# Side-chain variants of a minibinder against Deinococcus OhrA

The starting design was a 76-residue minibinder modelled against the edge of a β-sheet and a neighbouring helix of OhrA, the organic hydroperoxide resistance protein of Deinococcus. Every structure and every effect on binding described here came from computation, not experiment.

Target sequence: MTTSDAKPLFTATSDVQGGRTGQAQVGRDRLPVTLRPANSSAQGADPEELFAAGYASCFLSALQSVARRDGVTVGGTPQARAHVSLHQDPQGYSLSVLMQVYLPDTPLETGEALLRAAHAVCPYSRAVAGNVPVELELHAQPF

Starting design: QDIDYRNPELVVFIKPNGRAEIVMRDRRTGKEARYTREELKRAARKGRGDSRDRRFYRAFRRRYRRFRGRDLEVDQ

A model of the two together, with the target as the first chain:
């Protein structure tokens, strides 16, 4: 496969100053986000919260895409709640993810299949495959 | 099991290479009951009674009315 076959569909860009305490300008519209540590009382987000939001959004988009591809109807508006945990061990820091999903009016077997298929194609899931543990839950009730 | 099935949290854990695990959590106490798909199918085939399996299955069916255990699909 040549580089022309791998041409990106689009590229998203964000700028950051500082670190866990700092500022970000997110995306083409430069949406301002105050960055603050998890233990801060300041209004803002930490890096794990931003990862969780991006992942949950991407996961739901992947789910709806595979549903459309496979001719599966999902009623209502799907919801996701992603939990991203930061861990420390002697080797450094690592992450884990719990992805909780509610699919309104969807039979159990259909929902299971959709979550598995979404996880297989979701860019975030593929980016972390083999490195970050990801657990999937199908919830029968909204969050 | 001392689960209050009137308004539980119902969660299905999706395993990477296998069976889903169906869990009900008592919202008041946090106690959980856990069933595999096969255990849930067996619970669906049990007769009348107030067994732990039967109570779990009835609560499960309130949220997933279309669950297709083999024996339940006979009634079309």

The binder's first strand extended the target's sheet, with Leu10, Val12 and Ile14 making backbone hydrogen bonds to target Ala140, Leu138 and Leu136. On the binder's second helix, Phe60, Tyr64 and Phe67 gathered around target Leu108, while Arg37 on its first helix formed salt bridges with target Glu109 and Glu112. All residues numbered above 100 belong to the target. Each variant was made from the incumbent, the best design up to that point, and compared with it.

## Facing the target helix, and the binder's periphery

The first variant had lysine in place of Ala20, a second-strand residue that only grazed target Glu112 and Arg116. The predicted verdict was reduced binding, and alanine stayed. No reliable pose emerged, so contacts could not explain the loss, though a long, charged side chain may have lacked room there.

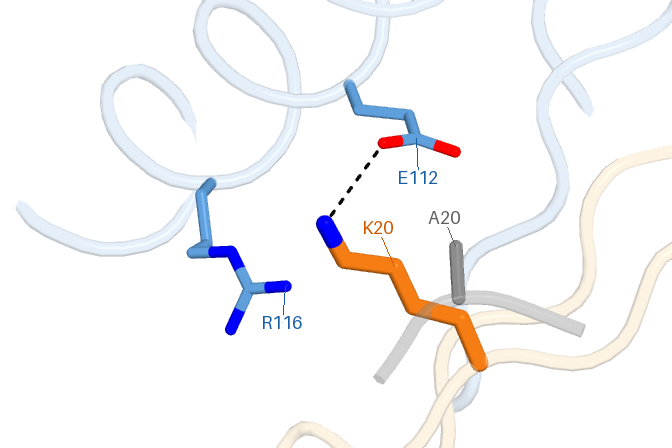
Lysine in place of Ala20 near target Glu112 and Arg116, with the old side chain gray, the new one orange and the target's residues blue. Only one of the repeated predictions is pictured each time, with dashes for its possible hydrogen bonds; some don't hold up in repeat predictions, and the text doesn't count them.

Lysine in place of Phe60 changed a ring that rested against target Leu108. Following this mutation, the binder was predicted to bind far more weakly. It could not be placed with confidence, plausibly because a charge had entered a hydrophobic cluster.

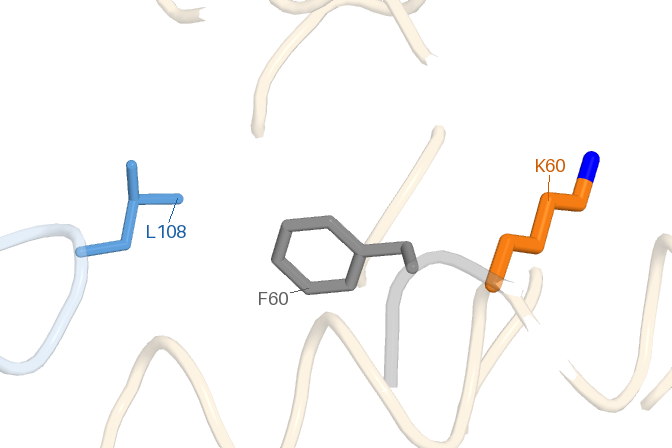
Lysine in place of Phe60, with target Leu108.

Arginine in place of Val12 altered the middle of the pairing strand, where valine lay against target Leu108 and Glu112. The mutation seemed to diminish predicted affinity. The pose was uncertain, but a compact, β-branched residue probably suited this sheltered strand position better than a long cation.

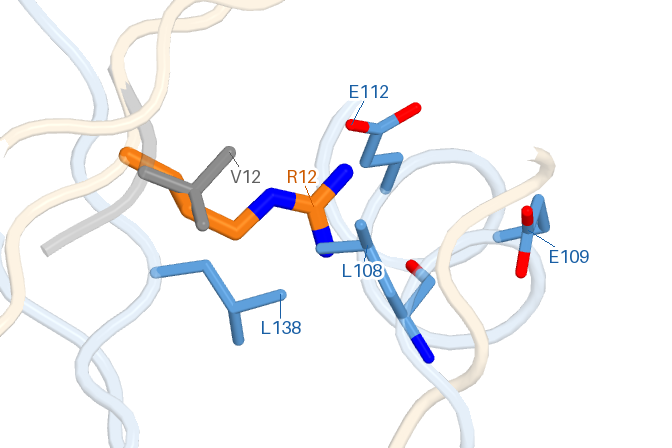
Arginine in place of Val12, laid onto the earlier design's pose, with target Leu108, Glu109, Glu112 and Leu138.

Next came tyrosine in place of Ala33, a third-strand residue with no consistent target contact. In this binder, the mutation sharply reduced computed binding. No dependable pose remained, and the cause may have been indirect, such as a large ring crowding the binder's own fold.

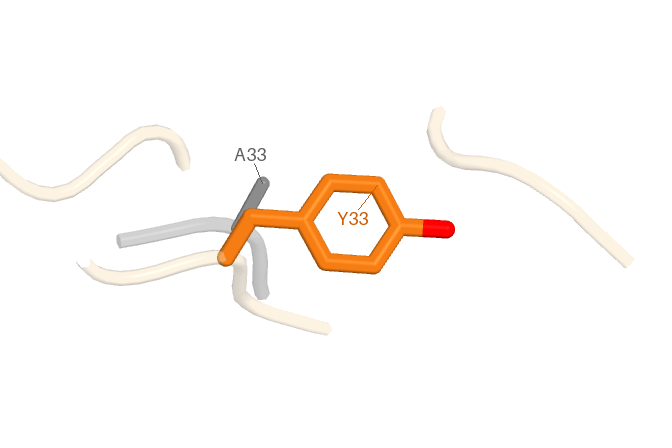
Tyrosine in place of Ala33, with no target residue close enough to be drawn.

Tyrosine in place of Pro8 changed a loop residue that brushed target Gln141. Upon this mutation, the complex was predicted to form much less readily. With no trustworthy pose, the reason stayed open; proline's rigidity may have shaped the turn into the pairing strand. The starting design remained the incumbent.

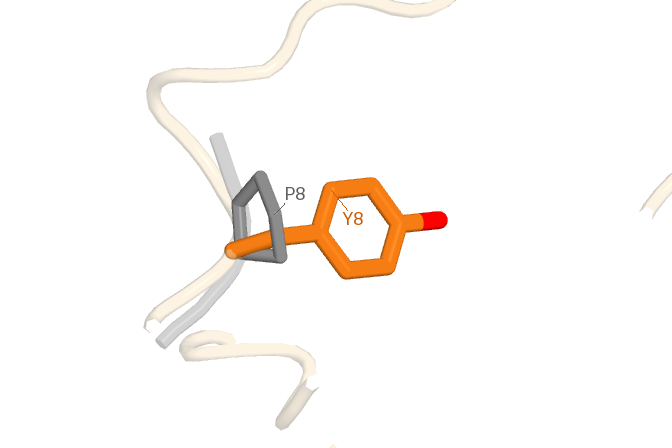
Tyrosine in place of Pro8, with no target residue near enough to appear.

## The second helix at target Leu108

Tryptophan in place of Phe67 enlarged a ring that touched target Leu108 and Glu109. The computed verdict was improved binding, and this variant became the incumbent. Trp67 packed against Leu108 and Ala140 and hydrogen-bonded to the Ala140 backbone, suggesting that the broader indole better spanned the target's helix and strand end.

Other contacts shifted too. Binder Phe13 and Pro16 reached target Glu135, and Tyr64 gained a hydrogen bond to Glu109 while leaving Pro107. Binder Ile14 drew away from Glu112, and Lys15 lost its backbone hydrogen bond to Arg116.

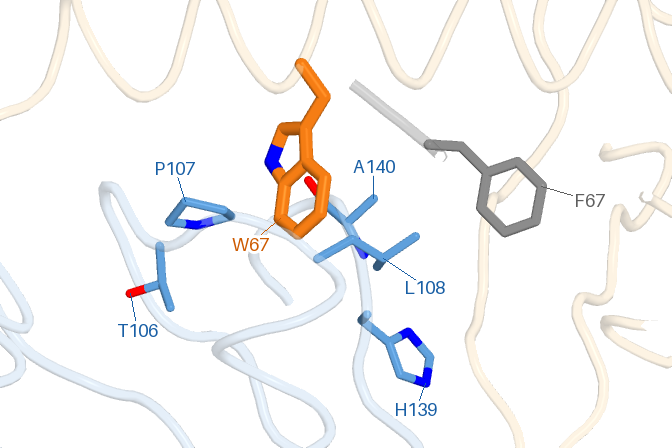
Tryptophan in place of Phe67, the old binder laid onto the new pose, with target Thr106, Pro107, Leu108, His139 and Ala140.

Methionine in place of Phe60 offered target Leu108 a flexible hydrophobic neighbour instead of a ring. Following the mutation, the binder was expected to hold the target far more weakly. Its pose was unresolved. Since methionine is uncharged, the position appeared to need phenylalanine's shape or bulk as well as its hydrophobicity.

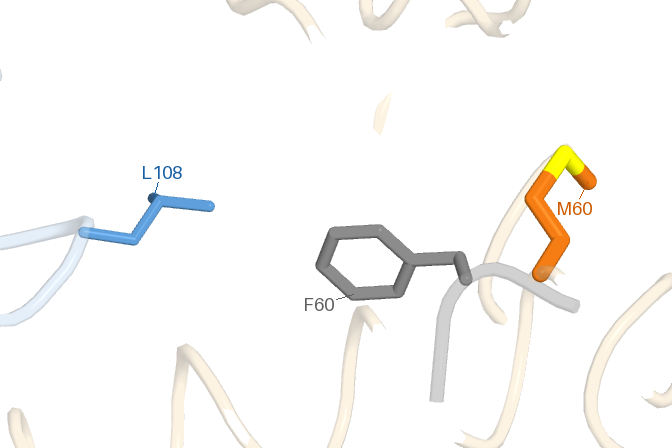
Methionine in place of Phe60, with target Leu108.

## Along the paired strands

Phenylalanine in place of Val11 changed a side chain lying across target Glu137 and His139. The mutation seemed to enhance predicted affinity and was carried forward with Trp67. Phe11 touched the same partners, probably covering them more fully with its flat ring. The gain came even though binder Val12 lost contact with Glu112 and Trp67 lost its hydrogen bond to Ala140.

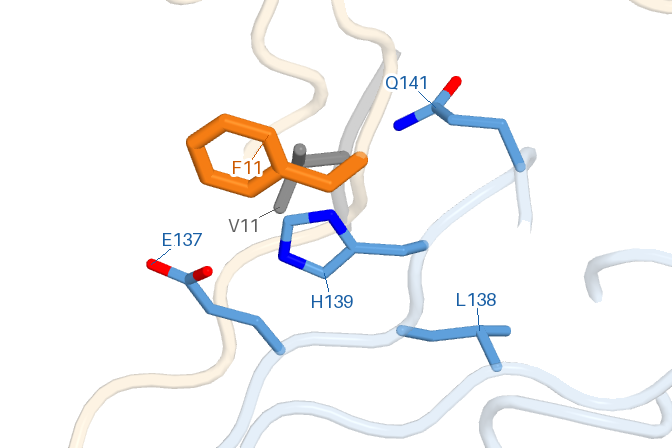
Phenylalanine in place of Val11, with target Glu137, Leu138, His139 and Gln141.

Tryptophan in place of Ile14 altered a residue that paired with the backbone of target Leu136 and leaned on the target helix around Leu115 and Arg116. In this binder, it greatly reduced modelled binding. The pose changed, with Trp14 pairing with Leu138 and packing against Leu138 and His139. The indole was probably too large for the original site and displaced the strand.

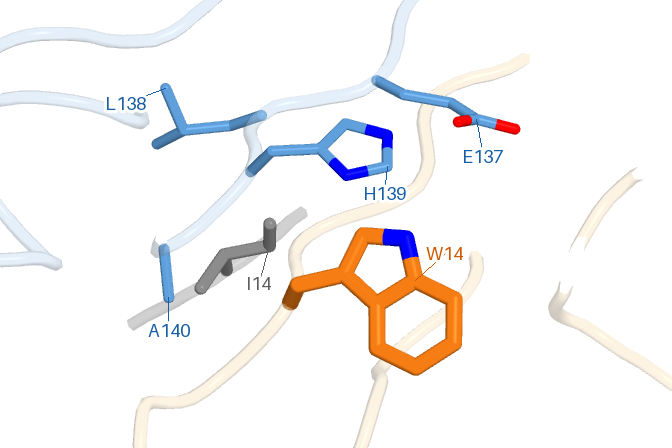
Tryptophan in place of Ile14, the old binder laid onto the new pose, with target Glu137, Leu138, His139 and Ala140.

Isoleucine in place of Phe13 replaced a ring resting on target Glu135 and Glu137. Upon this mutation, the complex was predicted to form about as readily, and the incumbent stood. Ile13 touched only Glu135, while binder Pro16 lost Glu135 and Phe60 lost Leu108. One nonpolar group apparently served about as well as another on this acidic surface.

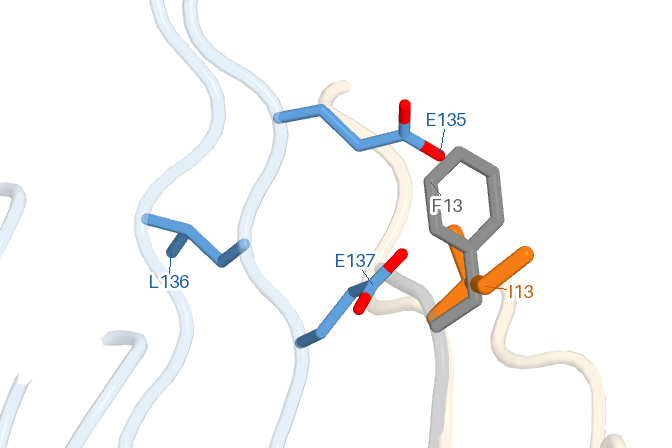
Isoleucine in place of Phe13, with target Glu135, Leu136 and Glu137.

Serine in place of Phe13 put a small hydroxyl where the ring had met the same glutamates. The predicted verdict was improved binding, and Ser13 joined Phe11 and Trp67 in the incumbent. It hydrogen-bonded to target Glu135, binder Lys15 gained packing and a salt bridge with that glutamate, and Pro16 reached target Pro133. A small donor likely suited the carboxylate and let neighbouring residues approach.

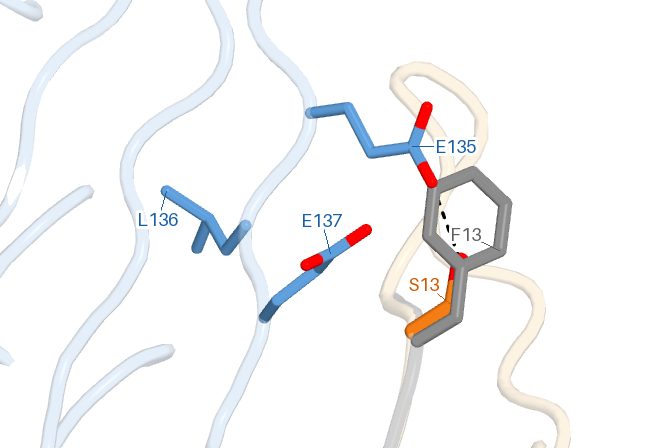
Serine in place of Phe13, with target Glu135, Leu136 and Glu137.

## The rim and centre of the interface

Alanine in place of Arg68 shortened a second-helix residue that only skimmed target Pro107 and Glu109. Following the mutation, the binder was predicted to bind about as strongly as before, and arginine was kept. Ala68 made similarly faint contact with those residues and Leu108, suggesting that the charge had contributed little.

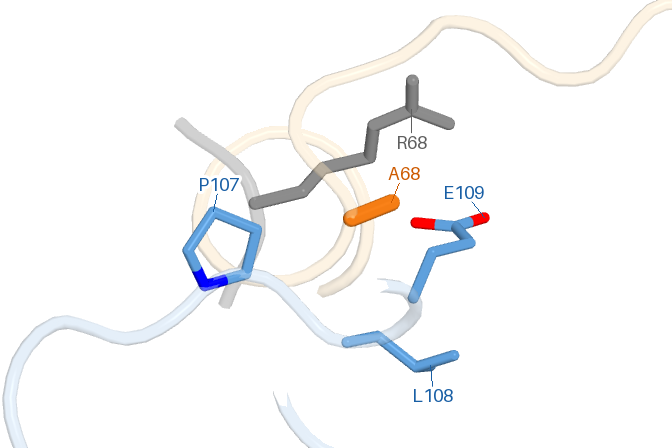
Alanine in place of Arg68, with target Pro107, Leu108 and Glu109.

Phenylalanine in place of Ile14 changed a side chain that now touched target Arg116 and Leu136. It seemed to leave computed affinity intact and was not adopted. Phe14 kept those contacts and the backbone pairing, and added Glu112 and Leu115. Elsewhere, binder Tyr64 gained packing against Glu109 and Val12 left Leu108, so gains and losses may have cancelled.

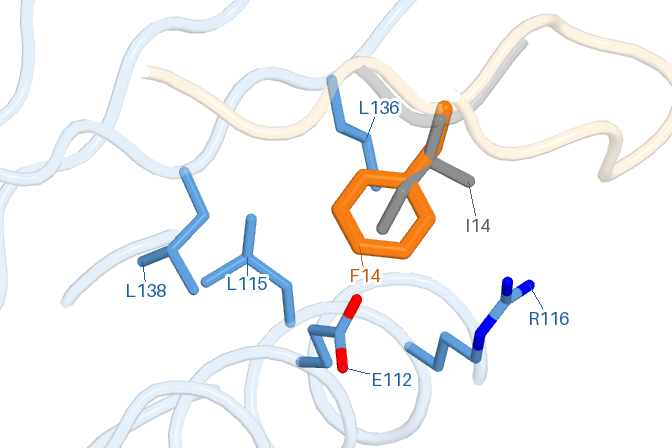
Phenylalanine in place of Ile14, with target Glu112, Leu115, Arg116, Leu136 and Leu138.

Aspartate in place of Phe11 exchanged the ring over target Glu137 and His139 for a short acid. In this binder, the mutation steeply reduced predicted binding. Asp11 still touched His139 but sat close to the negative charge of Glu137, and binder Leu10 lost its backbone hydrogen bond to Gln141. Repulsion probably compounded the loss of the ring.

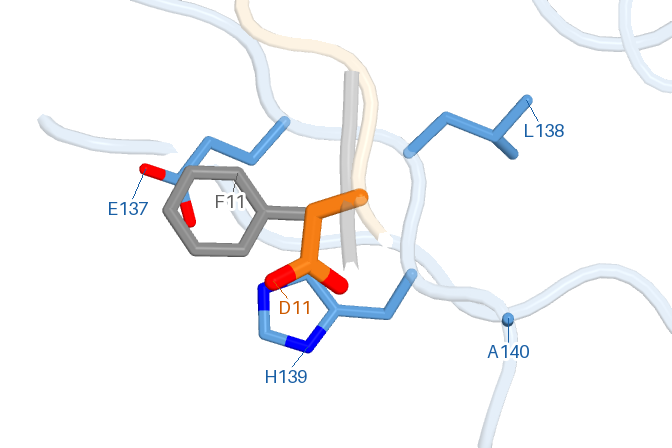
Aspartate in place of Phe11, with target Glu137, Leu138, His139 and Ala140.

Threonine in place of Ile14 set a smaller, still β-branched residue where isoleucine met target Arg116 and Leu136. Upon this mutation, the modelled complex formed about as readily, and isoleucine stayed. Thr14 kept only the backbone pairing with Leu136, while binder Gly18 lost its hydrogen bond to Arg116 and Phe60 its contact with Leu108. Strand pairing apparently mattered more here than side-chain packing.

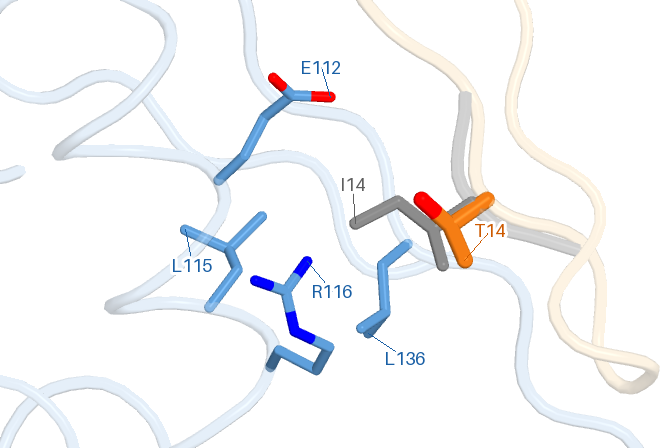
Threonine in place of Ile14, with target Glu112, Leu115, Arg116 and Leu136.

Aspartate in place of Phe60 substituted a carboxylate for the ring beside target Leu108. The computed verdict was greatly reduced binding. Asp60 made no lasting target contact, and binder Tyr64 lost its hydrogen bond to Glu109, although Arg68 reached Leu108. Other variants had lost the Phe60 contact without penalty, so the ring may also have supported the binder's own fold, a job that lysine, methionine and aspartate might all do poorly.

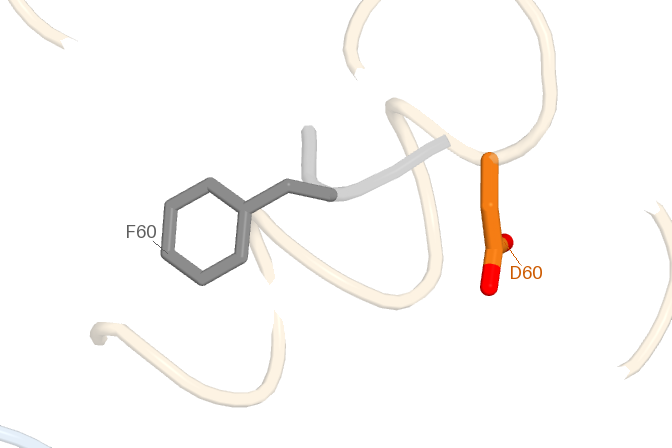
Aspartate in place of Phe60, the old binder laid onto the new pose, with no target residue close enough to be drawn.

Valine in place of Phe11 returned the starting residue to the site over target Glu137 and His139. Following this mutation, the binder was predicted to bind more weakly. Val11 kept both partners, but binder Leu10 lost its hydrogen bond to Gln141. Renewed packing of Val12 against Glu112 did not compensate, nor did salt bridges from binder Arg25 to Glu137 and Arg34 to Glu135. This again suggested that the ring's broad surface mattered.

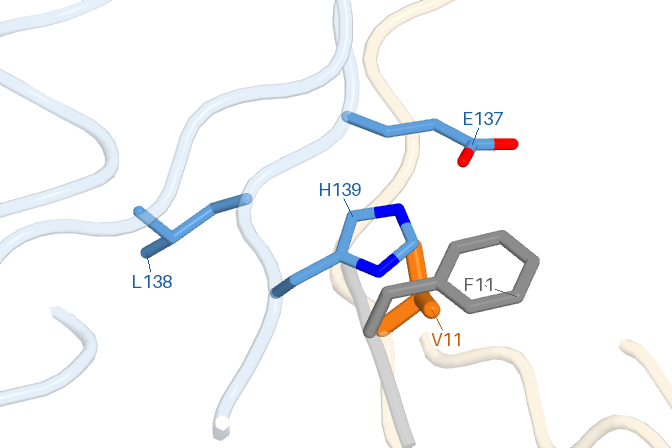
Valine in place of Phe11, with target Glu137, Leu138 and His139.

Tryptophan in place of Gly18 added a side chain where the binder's second strand made a backbone hydrogen bond to target Arg116. It seemed to diminish predicted affinity severely. Trp18 kept that bond and packed against Arg116 and His119, while binder Pro16 lost Pro133. These contacts hardly explained so large a loss; glycine may have allowed a backbone shape that tryptophan strained.

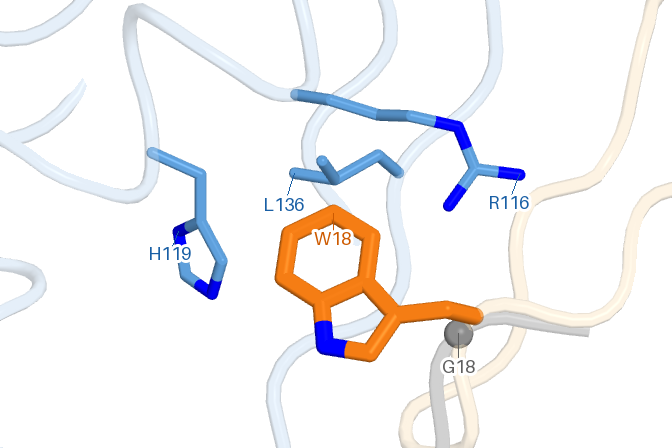
Tryptophan in place of Gly18, with target Arg116, His119 and Leu136.

Arginine in place of Tyr64 replaced a residue that lay against target Leu108 and hydrogen-bonded to Glu109. In this binder, the mutation did not appreciably alter predicted binding, and tyrosine was retained. Arg64 formed a salt bridge with Glu109, which perhaps offset the lost packing against Leu108.

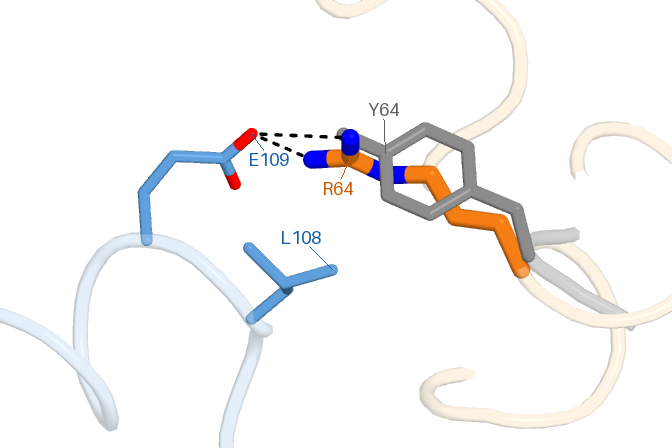
Arginine in place of Tyr64, with target Leu108 and Glu109.

## The whole interface

The best design overall carried phenylalanine in place of Val11, serine in place of Phe13 and tryptophan in place of Phe67. It was predicted to bind far better than the start, and its interface was modelled with confidence. In that complex, Trp67 lay against target Leu108, Leu138, His139 and Ala140.

Final design: QDIDYRNPELFVSIKPNGRAEIVMRDRRTGKEARYTREELKRAARKGRGDSRDRRFYRAFRRRYRRWRGRDLEVDQ

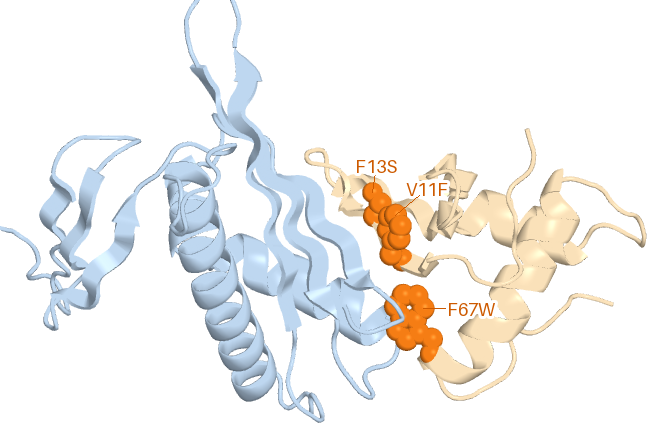
The whole final complex, with the target pale blue, the binder pale orange and the side chains that differ from the start as orange spheres.

The predictions favoured a binder that paired with the target's edge strand through the backbones of positions 10, 12 and 14. Along that strand, they preferred an aromatic ring at 11 over target Glu137 and His139, compact valine at 12, and a small hydrogen-bond donor at 13, working beside Lys15 on target Glu135. Position 14 accepted isoleucine, phenylalanine or threonine, all of which preserved the pairing. Around target Leu108, the predictions favoured phenylalanine at 60 and tryptophan at 67. Either tyrosine or arginine at 64 could engage Glu109, and position 68 tolerated alanine.

They disfavoured an acid at 11, arginine at 12, lysine at 20, tryptophan at 14 and every replacement tried for Phe60. They also weighed against large aromatics in place of Pro8, Gly18 or Ala33, small or rigid residues that probably maintained the shape the binder presented to the target.